# Substitutions in a minibinder against a DUF6682 family protein

The target is a DUF6682 family protein from Pseudomonas.

Target sequence: MNRGQLRERLRSAYLDDTAQPYLWEDDLLDSFLEEAQQEAAIRSRSLVDTLQLPLVKGQGNYTLADAVLDVTRFRVPGAGSLGRTSMEELDESGNWEQRQGRPTHYSFTSTQCSGDGVLIVYPAPGSDGAATLTVQRLPAALVDDNSEPELPAHQHLFLLDWAAHRAFSLRDSDAEDQARAAQHEGAFAAIFGERLDAKAMRKRAEKRPRQTKINTAWR

Starting binder sequence: SDEPTFAVARLDADGRPYIEDLLRVRIADGIAHVERRRAPRPLDEDEYELIERDDDYLLFRRRR

Predicted complex (target, then binder):
């Protein structure tokens, strides 16, 4: 469904706001739909992509402009996938910042709401090269009524639960309804999950896996 | 400038490099800021040199 179709469905089926003058104008509902797709991606981490990164000789620190929430795999030709590490573990190894050579580890730290995470490659590359990243990212903005959410088609309608939650949460409006707002947020969370708090997000991003994914999947 | 540009390409049906994205790297205060822009077009091998190959992609650097 595109943004225009989502707004019309939201207005008619969720808000019952089809008679003018509207209780919620189109621009406001469109902003709630934008929030919905961003929130869905943050909570579910299901929007996965592959990015290529140029590795510059001697350069270990990188920022990514691609709205990256996390880097789940870092692969270098000839070396395979790098081990994930944290700043804390690197600091325990002493003079890590000045080491150059073939990369063996990466660290990624992101703020929950920024698109500009800090990626560390250790050791810093001894030569120019490339890496392939597997990332979890934010969707492209819905810029017009023809824009579609970067979600499976069967999940598009669940974005309306977030938008309805926001619409009924407006303080001091004629349409304020905290009970409906809570019900819709609960419905949204049932599909996309809950927000992790900032401490849990930092710990998850810094964690280095010690077990194989197969072993974890059977437990 | 001191902002190297790279091209991410794949081979087309004729086995020739075709650019998908351009990557510009700006280094400031010891940090490489990588910007990506979609720029689909045939790769000019006079303008770009191959620096790395992965199974799915080729990375080129713009010649100075």
């Amino acid at each position: 469904m595109n943004r225009g179709q989502l707004r019309e469905r939201l207005r008619s089926a969720y808000l019952d706001d089809t008679a003018q003058p509207y209780l919620w104008e189109d621009d406001l509902l469109d902003s709630f739909l934008e929030e919905a797709q961003q929130e869905a991606a943050i909570r579910s981490r299901s929007l996965v992509d592959t990015l290529q990164l140029p590795l510059v000789k001697g350069q270990g620190n990188y920022t990514l402009a691609d709205a990256v929430l996390d880097v789940t795999r870092f692969r270098v030709p000839g070396a395979g996938s790098l081990g994930r590490t944290s700043m804390e573990e690197l600091d325990e190894s002493g003079n890590w910042e000045q080491r150059q050579g073939r990369p063996t580890h990466y660290s990624f730290t992101s703020t929950q709401c920024s698109g500009d995470g800090v990626l560390i490659v250790y050791p810093a590359p001894g030569s120019d090269g490339a890496a392939t990243l597997t990332v979890q990212r934010l969707p492209a903005a819905l810029v017009d009524d023809n824009s579609e959410p970067e979600l499976p088609a069967h999940q598009h309608l669940f974005l309306l639960d977030w938008a309805a939650h926001r619409a009924f949460s407006l303080r001091d409006s004629d349409a304020e309804d905290q009970a409906r707002a809570a019900q819709h947020e609960g419905a949204f969370a049932a599909i996309f999950g809950e927000r992790l708090d900032a401490k849990a997000m930092r710990k998850r991003a810094e964690k280095r896996p010690r077990q194989t994914k197969i072993n974890t999947a059977w437990r | 400038s001191d902002e190297p540009t790279f091209a991410v390409a794949r081979l087309d049906a004729d086995g020739r490099p075709y650019i998908e994205d351009l990557l510009r790297v700006r280094i400031a205060d010891g940090i490489a800021h990588v910007e990506r822009r979609r720029a689909p077009r045939p790769l000019d091998e006079d303008e770009y040199e191959l620096i790395e190959r992965d199974d799915d992609y080729l990375l080129f650097r713009r010649r100075r």

All structures here are computer models, and every effect on binding is predicted from them rather than measured.

## The binder's third strand

What happens with glutamate in place of binder Ala32, which rests against target Tyr62 and pairs its backbone with target Asn61 and Thr63?

Prediction: Computed binding goes down sharply, and no reliable bound arrangement emerges. A long, charged side chain probably fits poorly where the two backbones meet. The starting design remains the template.

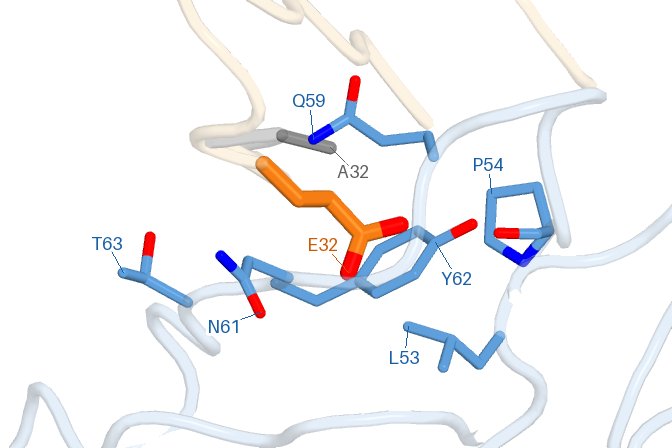
Glutamate in place of binder Ala32, overlaid on the template near target Asn61, Tyr62 and Thr63, with the old side chain gray, the new one orange and target residues blue. In every panel, a dashed line is a polar contact in that particular model; a bond that most other predictions lack is treated as absent in the text.

Binder Arg36 forms a salt bridge with target Asp66. What does tyrosine in its place do?

Prediction: Computed binding is essentially unchanged, and the template keeps arginine. Tyrosine touches target Leu51 and Gln52 and hydrogen-bonds to the latter's backbone. These gains may offset losing the salt bridge and binder Val34's contacts with target Pro54 and Ala65.

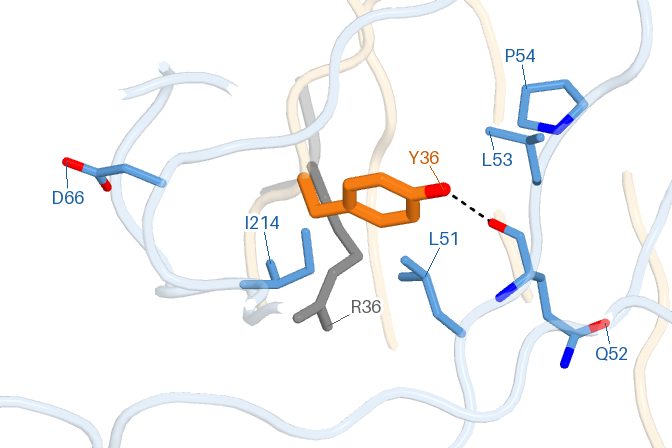
Tyrosine in place of binder Arg36, with target Leu51, Gln52 and Asp66.

## Around target Pro54 and Thr63

On the binder's first strand, Phe6 lies against target Pro54. How does isoleucine in its place fare?

Prediction: This mutant is predicted to bind worse. Isoleucine still reaches target Pro54, but binder Leu59 no longer does, and binder Glu52 parts from target Pro77. The flat ring may help seat neighboring strands.

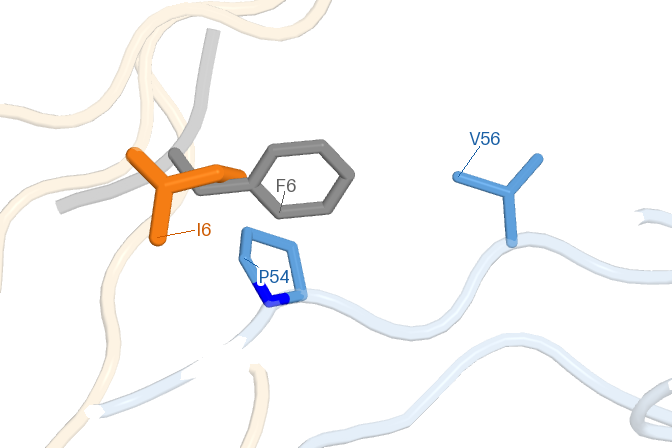
Isoleucine in place of binder Phe6, with target Pro54 and Val56.

What about glutamate in place of binder Leu23, a second-strand residue that also touches target Pro54?

Prediction: The substitution is predicted to impair binding severely. The model cannot place the binder with confidence, plausibly because burying a charge against proline's nonpolar ring is costly.

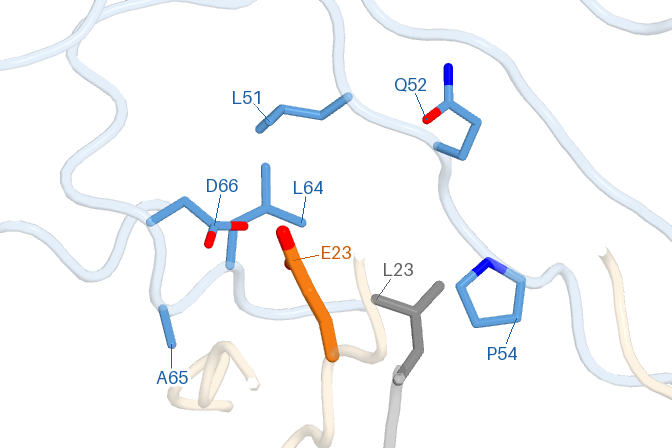
Glutamate in place of binder Leu23, overlaid on the template near target Gln52 and Pro54.

Binder Val34 contacts target Leu53 and Pro54 and makes backbone hydrogen bonds with target Thr63 and Ala65. What follows from isoleucine in its place?

Prediction: A weaker binder is expected. Isoleucine keeps the nonpolar contacts and adds target Tyr62, but the backbone bonds disappear. Its extra bulk may hold the strands apart.

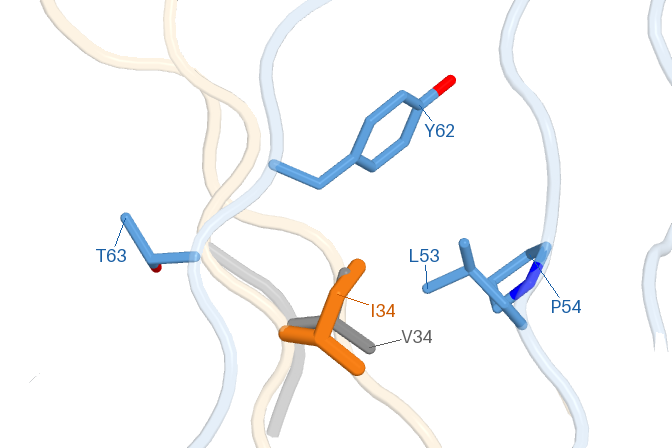
Isoleucine in place of binder Val34, with target Leu53, Pro54 and Tyr62.

What is the effect of glycine in place of binder His33, which leans on target Thr63 and hydrogen-bonds to it?

Prediction: The mutant is predicted to bind far worse, with no dependable complex. Glycine removes the side chain and makes the backbone more flexible, which may loosen the pairing strand.

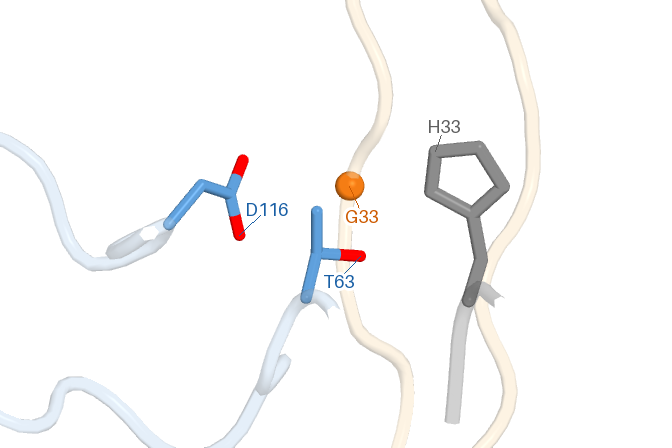
Glycine in place of binder His33, overlaid on the template near target Thr63.

## Across the binder's sheet

On the binder's fifth strand, Leu59 touches target Pro54 and Ala130. What does tryptophan in its place do?

Prediction: Computed binding goes up, and this mutant becomes the template. Tryptophan lies against target Gln52 and Ala130. Binder Phe6 gains target Val56 and Asp128, and binder Val25 also reaches Val56, while binder Val34 loses target Leu53 and its backbone bonds to Thr63 and Ala65. The broad ring may settle the sheet so that added packing outweighs those losses.

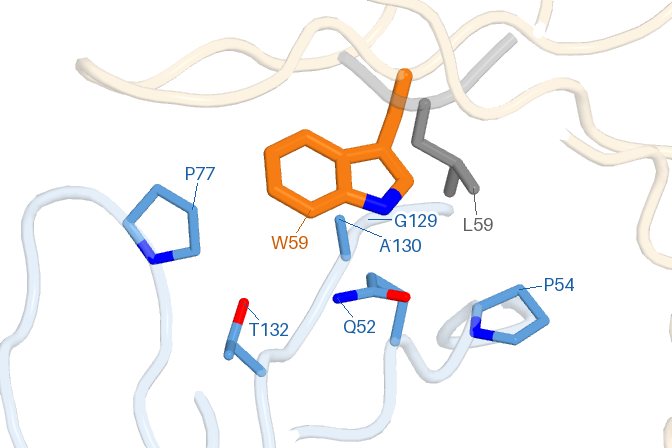
Tryptophan in place of binder Leu59, with target Gln52, Pro54 and Ala130.

How does this template respond to lysine in place of binder Leu23, the neighbor of target Pro54?

Prediction: A much weaker binder is expected, and its position on the target is uncertain. Since both charges fare badly here, the likely problem is the loss of a nonpolar side chain.

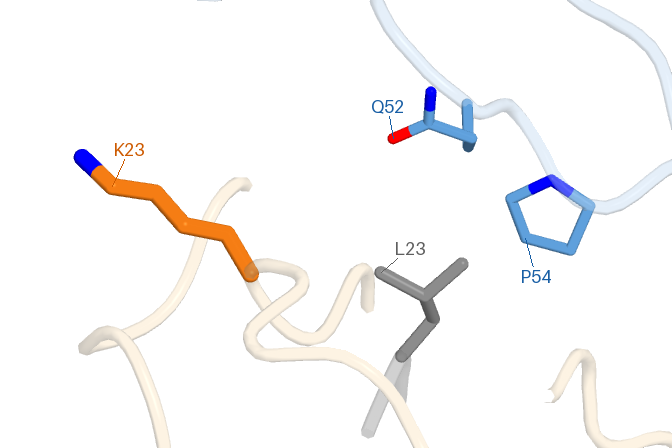
Lysine in place of binder Leu23, overlaid on the template near target Gln52 and Pro54.

Binder Phe6 now spans target Pro54, Val56 and Asp128. What happens with isoleucine in its place in this setting?

Prediction: Computed binding again goes down. Isoleucine only grazes target Pro54, and binder Val25 loses target Val56, although binder Val34 recovers some contacts. The smaller side chain apparently lacks the ring's reach.

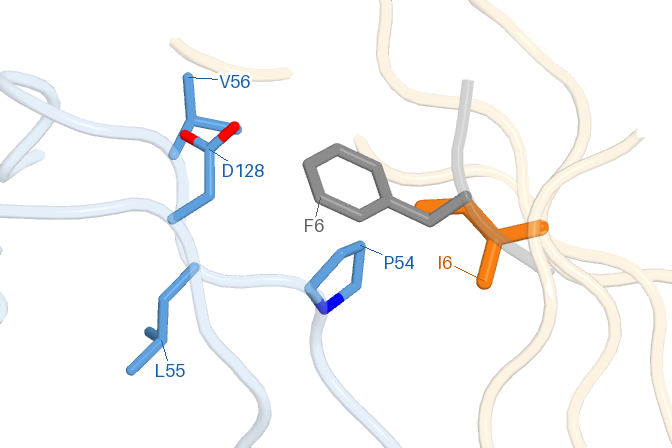
Isoleucine in place of binder Phe6, with target Pro54, Val56 and Asp128.

On the binder's fourth strand, Ile51 sits against target Asp128 and Gly129. What about asparagine in its place?

Prediction: This is predicted to impair binding. Asparagine makes no lasting target contact, and binder Phe6 and Val25 both lose target Val56. Isoleucine may help hold this side of the sheet against the target.

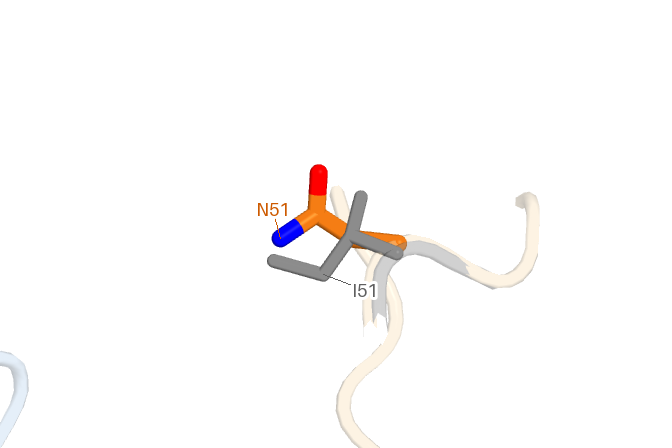
Asparagine in place of binder Ile51, with the template overlaid on the mutant's pose.

## Beside target Gln59 and Tyr62

Binder Ala32 now touches target Gln59 as well as Tyr62, while still pairing with target Asn61 and Thr63. How does threonine in its place fare?

Prediction: The mutant is predicted to bind worse. Threonine keeps the pairing and adds hydrogen bonds to target Gln59 and the Asn61 backbone. However, binder Gly30 loses its bond to target Gln59, and binder Ile31 leaves target Asn61 and Tyr62. The branched side chain seems to make its contacts at its neighbors' expense.

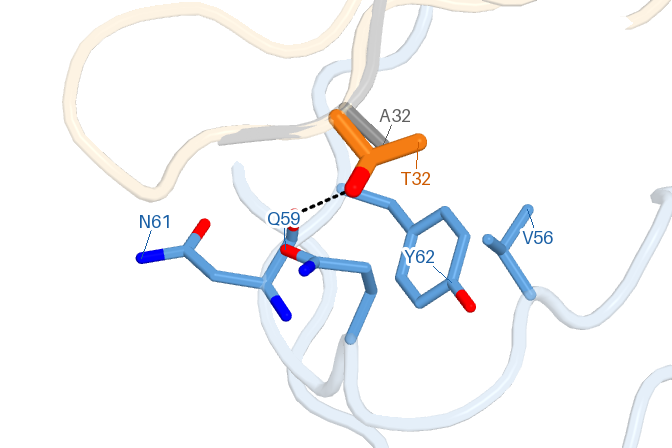
Threonine in place of binder Ala32, with target Gln59, Asn61 and Tyr62.

And asparagine in place of binder Ala32, against the same target residues?

Prediction: Computed binding goes down steeply, and the model finds no convincing placement. Larger polar side chains probably crowd this junction.

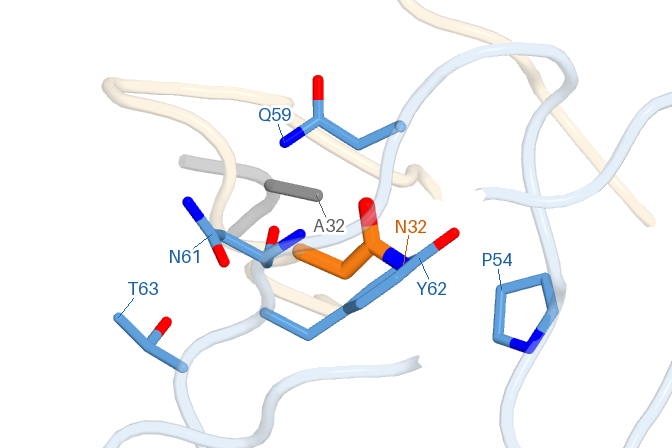
Asparagine in place of binder Ala32, overlaid on the template near target Gln59, Asn61 and Tyr62.

## Along the target from Gln52 to Thr63

On the binder's first strand, Pro4 touches target Val56. What follows from arginine in its place?

Prediction: The substitution is predicted to improve binding and joins Trp59 in the template. Arginine only brushes target Val56, while binder Trp59 gains target Pro54 and binder Arg36 loses a hydrogen bond to target Gln52. These contacts do not clearly explain the gain, though removing proline may relax the strand.

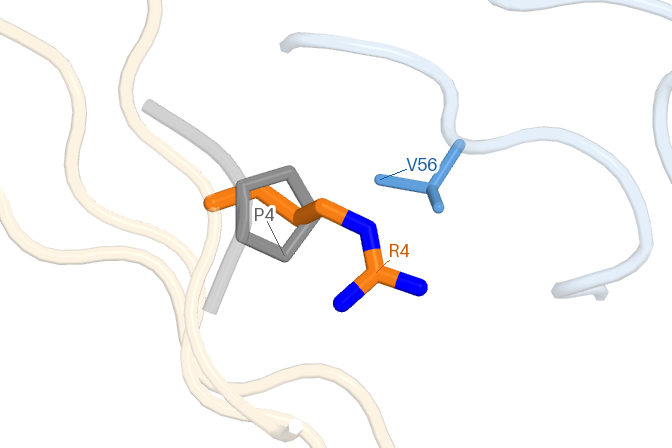
Arginine in place of binder Pro4, with target Val56.

Binder Trp59 now covers target Gln52, Leu53, Pro54, Ala130 and Ala131. What does glutamate in its place do?

Prediction: This mutant is expected to be a far weaker binder. Glutamate retains only target Pro54 and Ala130, and the binder shifts, shedding contacts with target Val56, Gln59 and Asp128. A carboxylate probably suits this largely nonpolar patch much less than leucine or tryptophan does.

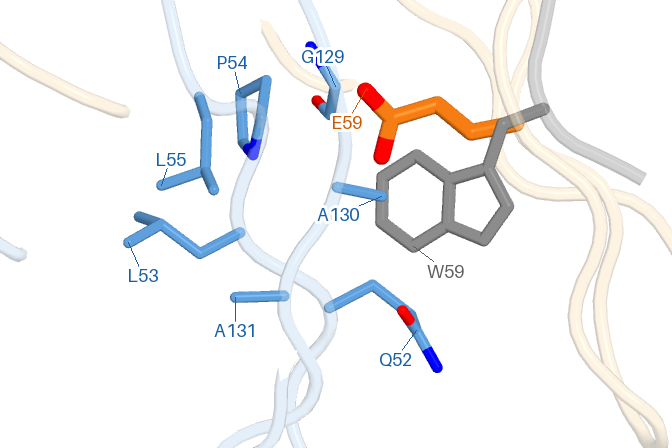
Glutamate in place of binder Trp59, with target Gln52, Leu53, Pro54, Ala130 and Ala131.

With Arg4 in the template, what happens with asparagine in place of binder Ala32, which touches target Gln59 and Tyr62 and pairs with Asn61 and Thr63?

Prediction: Once more, the mutant is predicted to bind far worse. This time a complex is modelled, in which asparagine keeps the pairing and hydrogen-bonds to target Gln59 and the Asn61 backbone. Binder Arg4 gains a salt bridge to target Asp128, but binder Val25, Gly30 and Trp59 each lose contact with a target residue. The new polar bonds apparently cannot repay the disturbed fit.

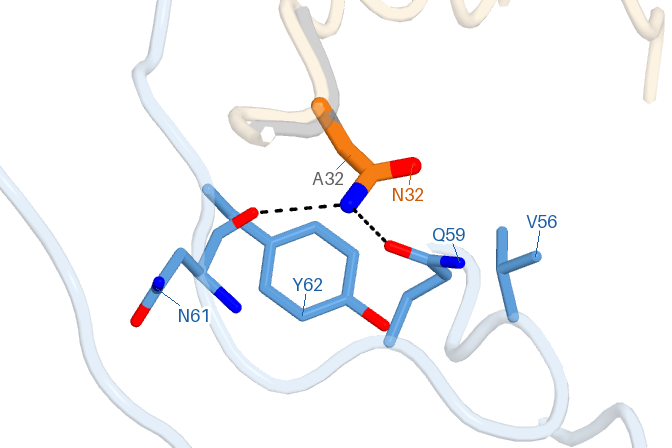
Asparagine in place of binder Ala32, with target Val56, Gln59, Asn61 and Tyr62.

Binder Leu23 rests on target Gln52 and Pro54 in this template. How does lysine in its place fare here?

Prediction: Computed binding goes down, though less drastically than with the earlier lysine. It touches both target residues and hydrogen-bonds to the Gln52 backbone, while binder Val34 regains its backbone bonds. Lysine's hydrocarbon stem may partly mimic leucine, with its charge still a burden.

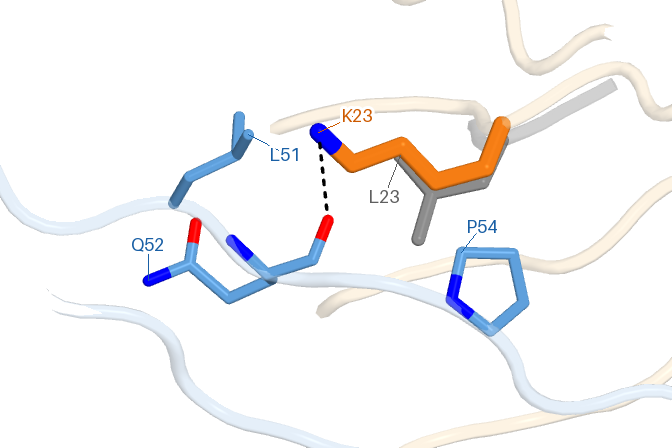
Lysine in place of binder Leu23, with target Leu51, Gln52 and Pro54.

## The whole interface

The best design carries arginine in place of Pro4 and tryptophan in place of Leu59, and is predicted to bind far better than the start, with a confidently modelled interface.

Final binder sequence: SDERTFAVARLDADGRPYIEDLLRVRIADGIAHVERRRAPRPLDEDEYELIERDDDYLWFRRRR

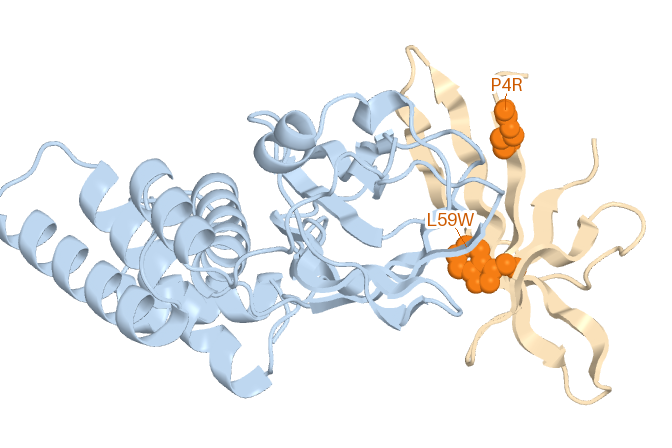
The final complex, with the target pale blue, the binder pale orange and the substituted side chains Arg4 and Trp59 as orange spheres.

The predictions favor a nonpolar binder face over target Pro54, Val56 and Ala130, with aromatic rings at binder positions 6 and 59 and aliphatic side chains at 23 and 51. Binder Val25 adds packing and Arg61 forms a salt bridge with target Asp128, though neither is tested. Arginine is preferred to proline at binder position 4, while position 36 accepts arginine or tyrosine.

Along target Asn61 to Thr63, they favor a closely paired binder strand with a small alanine at 32, histidine over glycine at 33 and valine over isoleucine at 34. They argue against charge at binder position 23, glutamate at 59 and larger polar residues at 32, even those that add hydrogen bonds.